The target is a DNA-binding response regulator of the OmpR family from Aurantimonadaceae, possibly a single domain of it: MVNGKGLAGKKVLVVEDEFLVALDLETELEEYGADVTCVSTLSQAKGIAERGGFDAAVLDLNLHGEPSYPVADLLRDRSVPFLFHTGQGEKSDLMRRYPGVVVCNKPCDGQRLAANLRDVIERN

The starting binder is a nanobody of 119 residues: QVQLVESGGGLVQPGGSLRLSCAASGSISTPEIMGWYRQAPGEQRESVASMLIDGSTDYADSVKGRFTISRDNAKNTVALQMNSLKPEDTAVYYCHAFLWLRDRYREYWGQGTQVTVSS

In silico complex, binder last:
Amino acid sequence: MVNGKGLAGKKVLVVEDEFLVALDLETELEEYGADVTCVSTLSQAKGIAERGGFDAAVLDLNLHGEPSYPVADLLRDRSVPFLFHTGQGEKSDLMRRYPGVVVCNKPCDGQRLAANLRDVIERN
Amino acid sequence: QVQLVESGGGLVQPGGSLRLSCAASGSISTPEIMGWYRQAPGEQRESVASMLIDGSTDYADSVKGRFTISRDNAKNTVALQMNSLKPEDTAVYYCHAFLWLRDRYREYWGQGTQVTVSS
Repeated sequence: MVNGKGLAGKKVLVVEDEFLVALDLETELEEYGADVTCVSTLSQAKGIAERGGFDAAVLDLNLHGEPSYPVADLLRDRSVPFLFHTGQGEKSDLMRRYPGVVVCNKPCDGQRLAANLRDVIERN
Repeated sequence: QVQLVESGGGLVQPGGSLRLSCAASGSISTPEIMGWYRQAPGEQRESVASMLIDGSTDYADSVKGRFTISRDNAKNTVALQMNSLKPEDTAVYYCHAFLWLRDRYREYWGQGTQVTVSS
């Protein structure tokens, strides 16, 4: 249901430790009009998220062997919607920890990702 | 306009040391994050070390205990002290910064400096 400009003017935080995956996500989301900030470590993500100003976030669960829960918790406490972009087999644990969270399993194409982001932003 | 200018790369023998430096010129505010990435031939660029404005640090597991990042927030500079260098550390090292400008983060990259560890 998201058109080609469904994220126009939206500021999106992407937390992804693989450089080329992060670049692909940024490129895809920018095609839908998003202003994307990509960070690759837990510490970077927490530091940038604490300033605020994001409409939504895309989180990988595993950042160089550390879970992204501290970032997800910070975003939840600030009522910033997020979804997980992560591998198979992690969805049930994530939904247990964050009831109702959207999980887009890798591989997740840009159209699906953008639609999910639009949905979580609109329901917030 | 913000530019990142690196220095300090070169050729060194295994076990040796190098110090990389980077200055953010043209900046009107202190970068929120400054750090270093590296890219070896045929590999993806990877984070090596970063330091937030509050002094918090990250290191890649492969460099912990050998590399030390430091910054001078007043001068907008970051340095990477690299000790006990190994052939696996051979790469182009890129200075990296996030700067908050108005209501958005801006990302900046240096041109890269070659580090070669070889006997």

Residues are numbered sequentially along each chain, not by an antibody scheme. All structures and binding outcomes described here come from a structure prediction model, not from experiment.

The site centres on the target's strand residues D35 to V39 and the adjoining helix bearing S43, Q44, I48 and R51. The binder's CDR3 covers the strand and one side of the helix with F98, W100 and Y105, while its R104 forms a salt bridge with target D35. In CDR1, I33 rests against the helix and E32 pairs with target R51. In CDR2, S50 and D58 hydrogen-bond to target Q44 and T41, respectively. The framework also takes part: Y37 bonds to target S40, and the binder's Q44, R45 and W109 meet target F19 and L20. Each variant is compared with the working design, the best one so far.

With E32L, the modelled interaction gets much weaker. The glutamate in CDR1 offers a negative charge to target R51, and leucine, though similar in size, cannot form that salt bridge. Losing the pair is a plausible cause, but the variant cannot be placed reliably on the target, so its contacts are unknown.

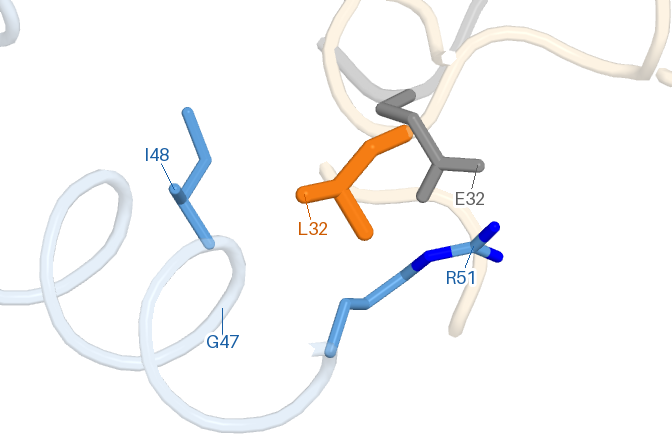
E32L near target G47, I48 and R51, with the old side chain in gray, the new one in orange and the target's residues in blue. Dashes in these pictures mark polar contacts in a single prediction; the text follows the consensus of the predictions, so the two can differ.

E32G+D58H is expected to be a much weaker binder, and its position on the target is also uncertain. Glycine removes the side chain that pairs with target R51. In CDR2, a bulkier ring replaces the aspartate that bonds to target T41 and lies against S43. Either change could be responsible.

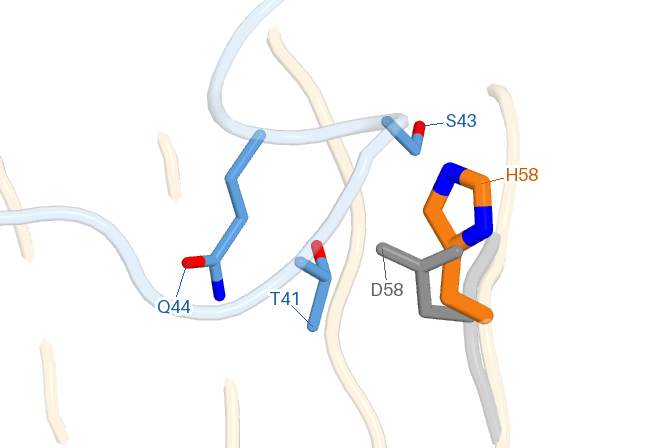
D58H beside target T41, S43 and Q44, with the variant laid onto the earlier design's pose.

S56T is expected to be a stronger binder. This CDR2 position only grazes target S43, both before and after the change. Threonine keeps the hydroxyl and adds a methyl group that might steady the loop, although the contacts do not explain the gain. T56 enters the working design.

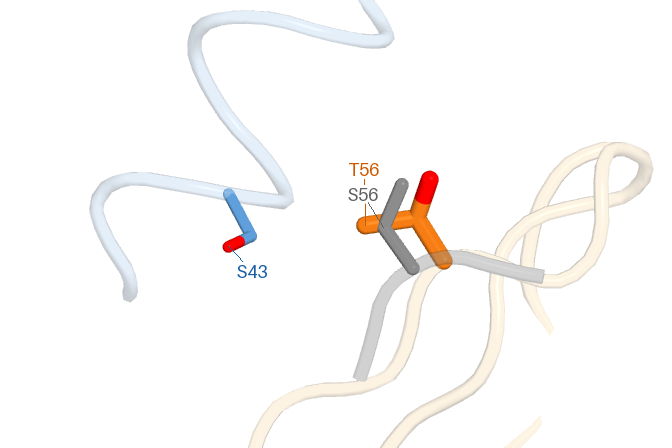
S56T beside target S43.

E107Q makes the modelled interaction weaker. The glutamate in CDR3 lies near target E26, a like charge, while the neutral glutamine just brushes target E26 and C38. Removing a repulsion would ordinarily help, so the contacts leave this result unexplained. The working design keeps E107 at this step.

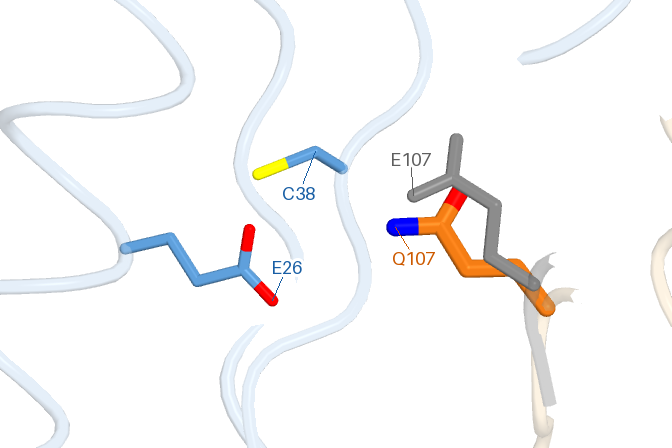
E107Q near target E26 and C38.

D58E is expected to be a much weaker binder, with no dependable placement on the target. The charge is unchanged, and the side chain is only one methylene longer. Aspartate sits against target T41 and S43 and hydrogen-bonds to T41, so the likely lesson is that this spot needs a particular reach, which charge alone cannot supply.

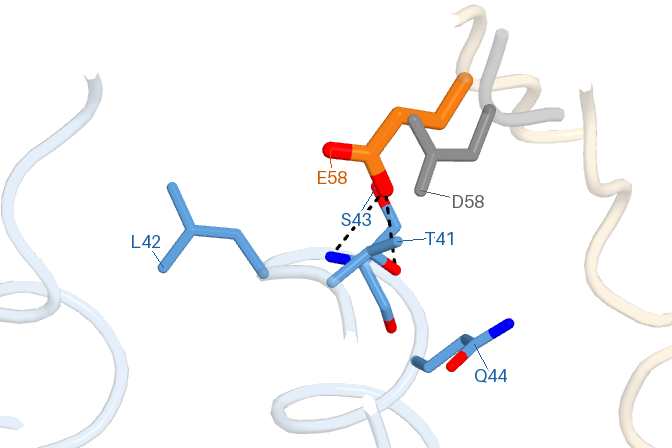
D58E beside target T41, L42, S43 and Q44.

With F98L, the modelled interaction gets stronger. In the working design, this CDR3 phenylalanine lies against target T37 and V39. Leucine keeps T37 and exchanges V39 for I48 on the helix. A smaller, branched side chain may fit better between strand and helix, and the gain comes even though binder D103 loses its backbone hydrogen bond to target K11. L98 is carried forward alongside T56.

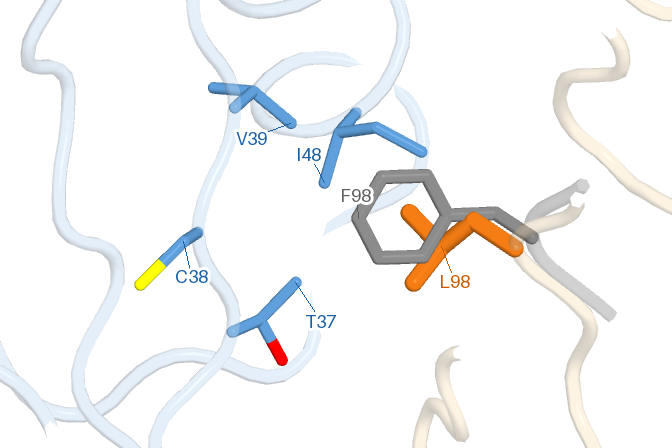
F98L among target T37, C38, V39 and I48.

Y105V leaves the modelled interaction about the same. The CDR3 tyrosine covers target T37, I48 and F54, whereas valine reaches only T37 and I48. Other binder residues adjust: W100 takes over F54, the backbone of R102 bonds to target R51, and D103 forms a salt bridge with target K11. These gains may offset the loss of L98's contact with T37 and of the E32 salt bridge, which is evidently dispensable in this arrangement. Y105 stays.

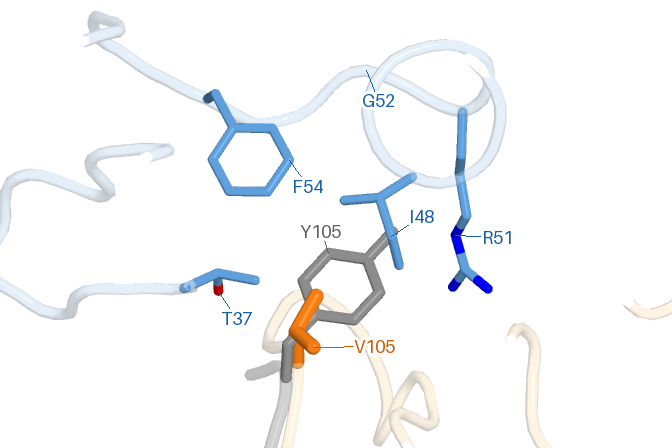
Y105V among target T37, I48, R51, G52 and F54.

L52F+D54E is expected to bind about as well as the working design. Here leucine 52 in CDR2 touches target Q44, and phenylalanine extends along the helix to G47, I48 and R51 as well. D54 has no lasting target contact, but the longer glutamate reaches R51 and forms a salt bridge. A more extensive interface does not necessarily score as a stronger one, and neither change is kept.

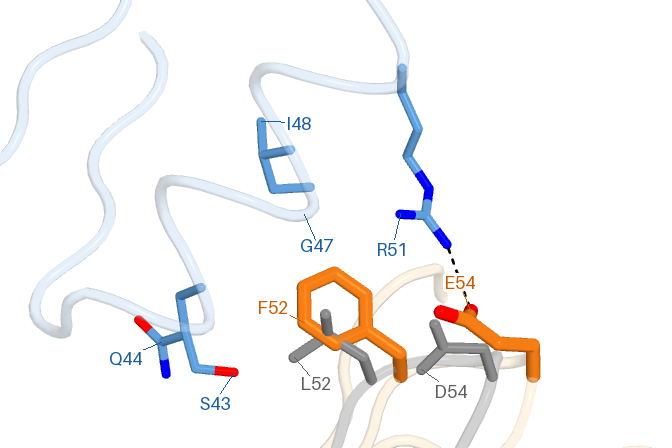
L52F+D54E along target S43, Q44, G47, I48 and R51.

I28S+E107Q is expected to be a stronger binder. Position 28 in CDR1 makes no sustained contact with the target as either isoleucine or serine. Q107 again removes the like charge near target E26 and lightly touches C38. E107Q alone was unfavorable earlier, but that was before F98L, and I28S is never tested alone. The gain therefore cannot be assigned to either change, and both join the working design.

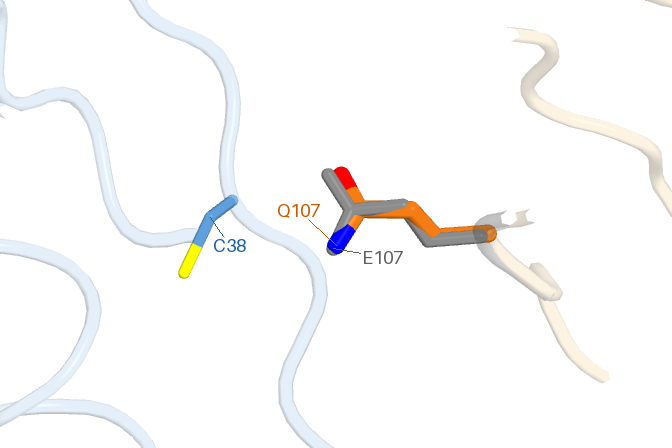
E107Q near target C38.

L98W makes the modelled interaction weaker. Tryptophan keeps the contact with target T37, lies against C38 and hydrogen-bonds to its backbone, but gives up I48. Elsewhere, binder Y37 loses its bond to target S40, D58 leaves target S43, and Y105 loses a bond to the backbone of target G52. Such scattered losses suggest that the large ring shifts the whole binder, costing more than its new hydrogen bond returns. L98 remains.

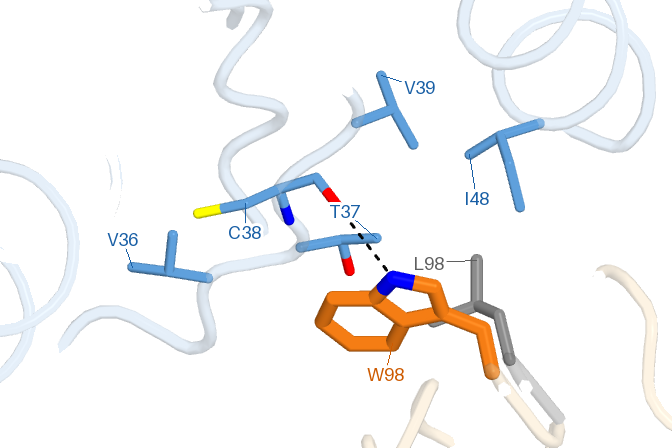
L98W among target V36, T37, C38, V39 and I48.

L52Y is expected to be a much weaker binder. Leucine now rests against target S43, while the tyrosine variant has no reliable binding geometry to inspect. Bulk alone is a doubtful explanation, since phenylalanine was tolerated here. The added hydroxyl may be hard to accommodate against the helix, although phenylalanine was tested together with D54E and in an earlier design.

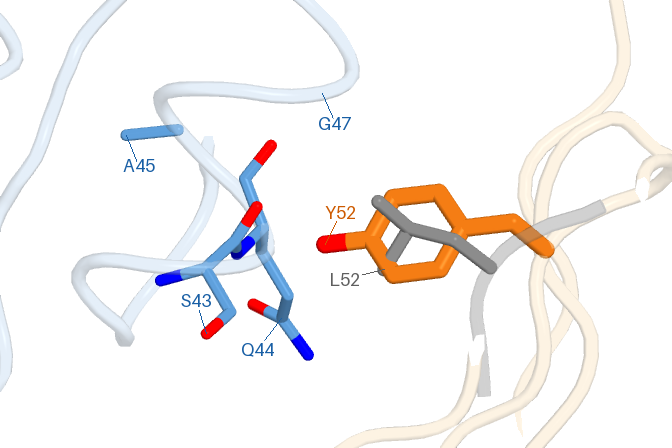
L52Y beside target S43, Q44, A45 and G47.

With L52I+Y105W, the modelled interaction is essentially unchanged. Isoleucine touches target S43 as leucine does. Tryptophan reproduces the tyrosine's contacts with target T37, I48, R51 and F54, along with the hydrogen bond to the G52 backbone. Binder W100 gains contact with target G53, and the backbone of D103 bonds to target K11. Both replacements seem to do the job of the originals, and neither is adopted.

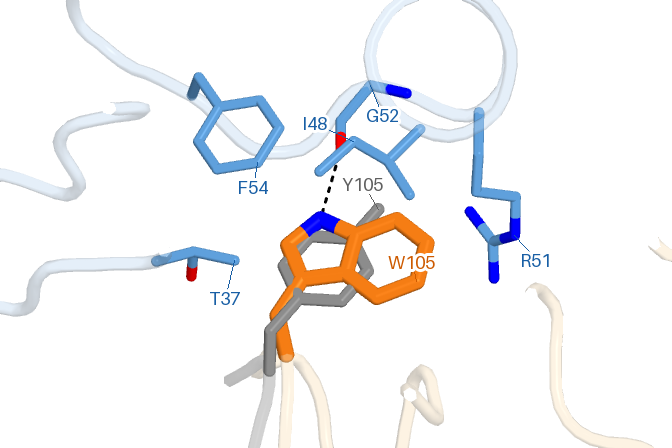
Y105W among target T37, I48, R51, G52 and F54.

L98F+R104N is expected to be a comparable binder. Phenylalanine returns to target T37 and V39, leaving I48. Asparagine gives up the arginine's salt bridge with target D35, but hydrogen-bonds to D35 and T37 and touches K11. Binder Y37, D103 and the Y105 backbone gain hydrogen bonds, while W100 leaves target R51 and Y105 loses its packing against target T37 and its bond to G52. Since leucine was favored at 98 earlier, N104 may be compensating, but no variant isolates it. The working design keeps L98 and R104.

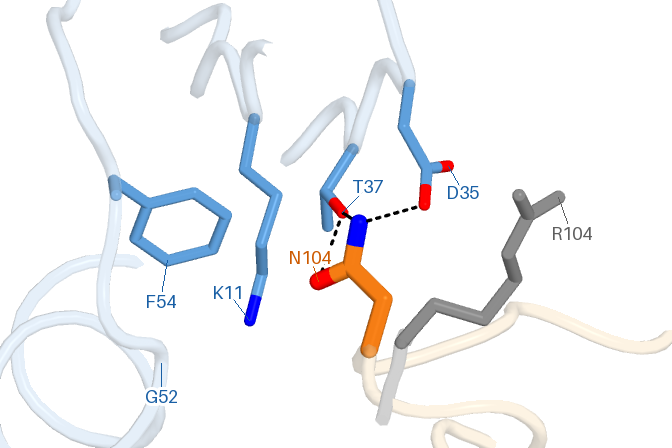
R104N near target K11, D35, T37, G52 and F54.

R102E has no appreciable effect on the modelled interaction. Neither the arginine nor the glutamate stays in contact with the target, which probably explains why even a charge reversal is tolerated at this CDR3 position. R102 is retained.

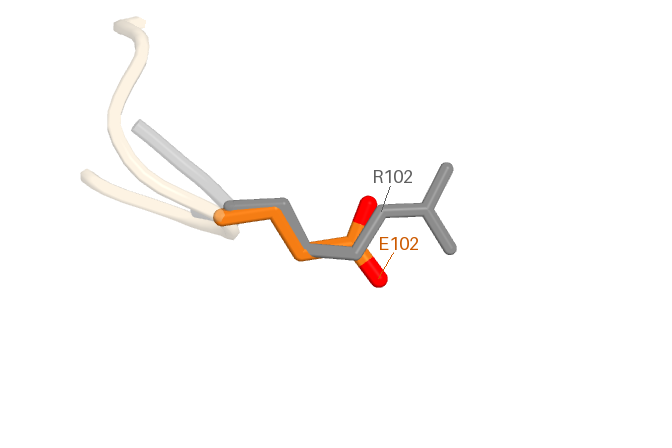
R102E, with no target residue close enough to be drawn.

With R104P, the modelled interaction gets much weaker. Proline still touches target D35 but cannot form a salt bridge, and the neighboring binder Y105 loses its bond to the target G52 backbone. The asparagine variant lost both of these without an overall penalty, so they are unlikely to be the whole cause. Proline offers no replacement hydrogen bonds and restricts the backbone, which may distort CDR3. It is not kept.

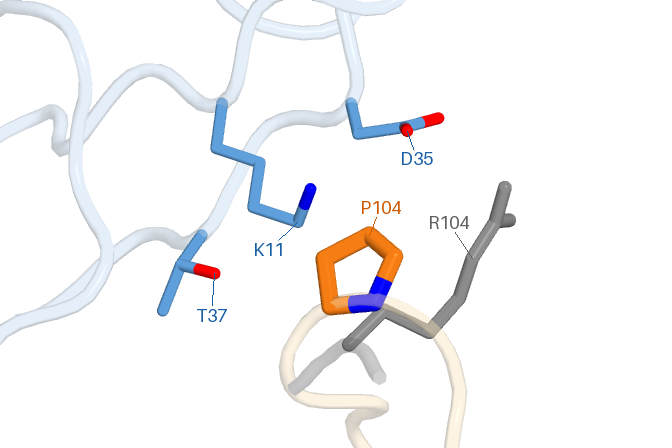
R104P near target K11, D35 and T37.

The best design overall carries I28S+S56T+F98L+E107Q. It has a confidently predicted interface and is expected to be a much stronger binder than the starting nanobody.

Its sequence is: QVQLVESGGGLVQPGGSLRLSCAASGSSSTPEIMGWYRQAPGEQRESVASMLIDGTTDYADSVKGRFTISRDNAKNTVALQMNSLKPEDTAVYYCHALLWLRDRYRQYWGQGTQVTVSS

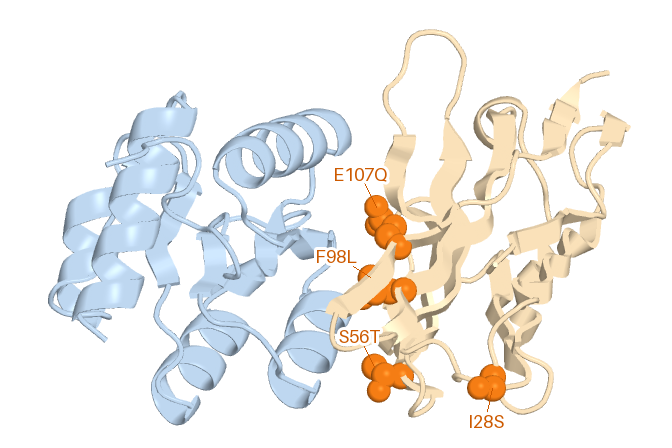
The final complex, with the target in pale blue, the binder in pale orange and the side chains that differ from the start as orange spheres.

Against this target, the predictions favor hydrophobic CDR3 side chains over target T37, I48 and F54, surrounded by polar contacts of the appropriate length. Binder position 98 does best with leucine, while 105 accepts tyrosine, valine or, alongside L52I, tryptophan. They favor glutamate at 32 facing target R51, the short aspartate at 58 facing target T41, and a hydrogen-bond donor at 104 facing target D35, whether arginine or possibly asparagine. Position 52 suits a nonpolar side chain against the helix. Threonine at 56 and the pair S28 and Q107 are also favored, for reasons the contacts do not reveal. The framework contacts with target F19, L20 and S40 persist in the final design, though the binder residues making them are untested. The changes to avoid are leucine at 32, glutamate at 58, the pair E32G+D58H, tyrosine at 52, tryptophan at 98 and proline at 104.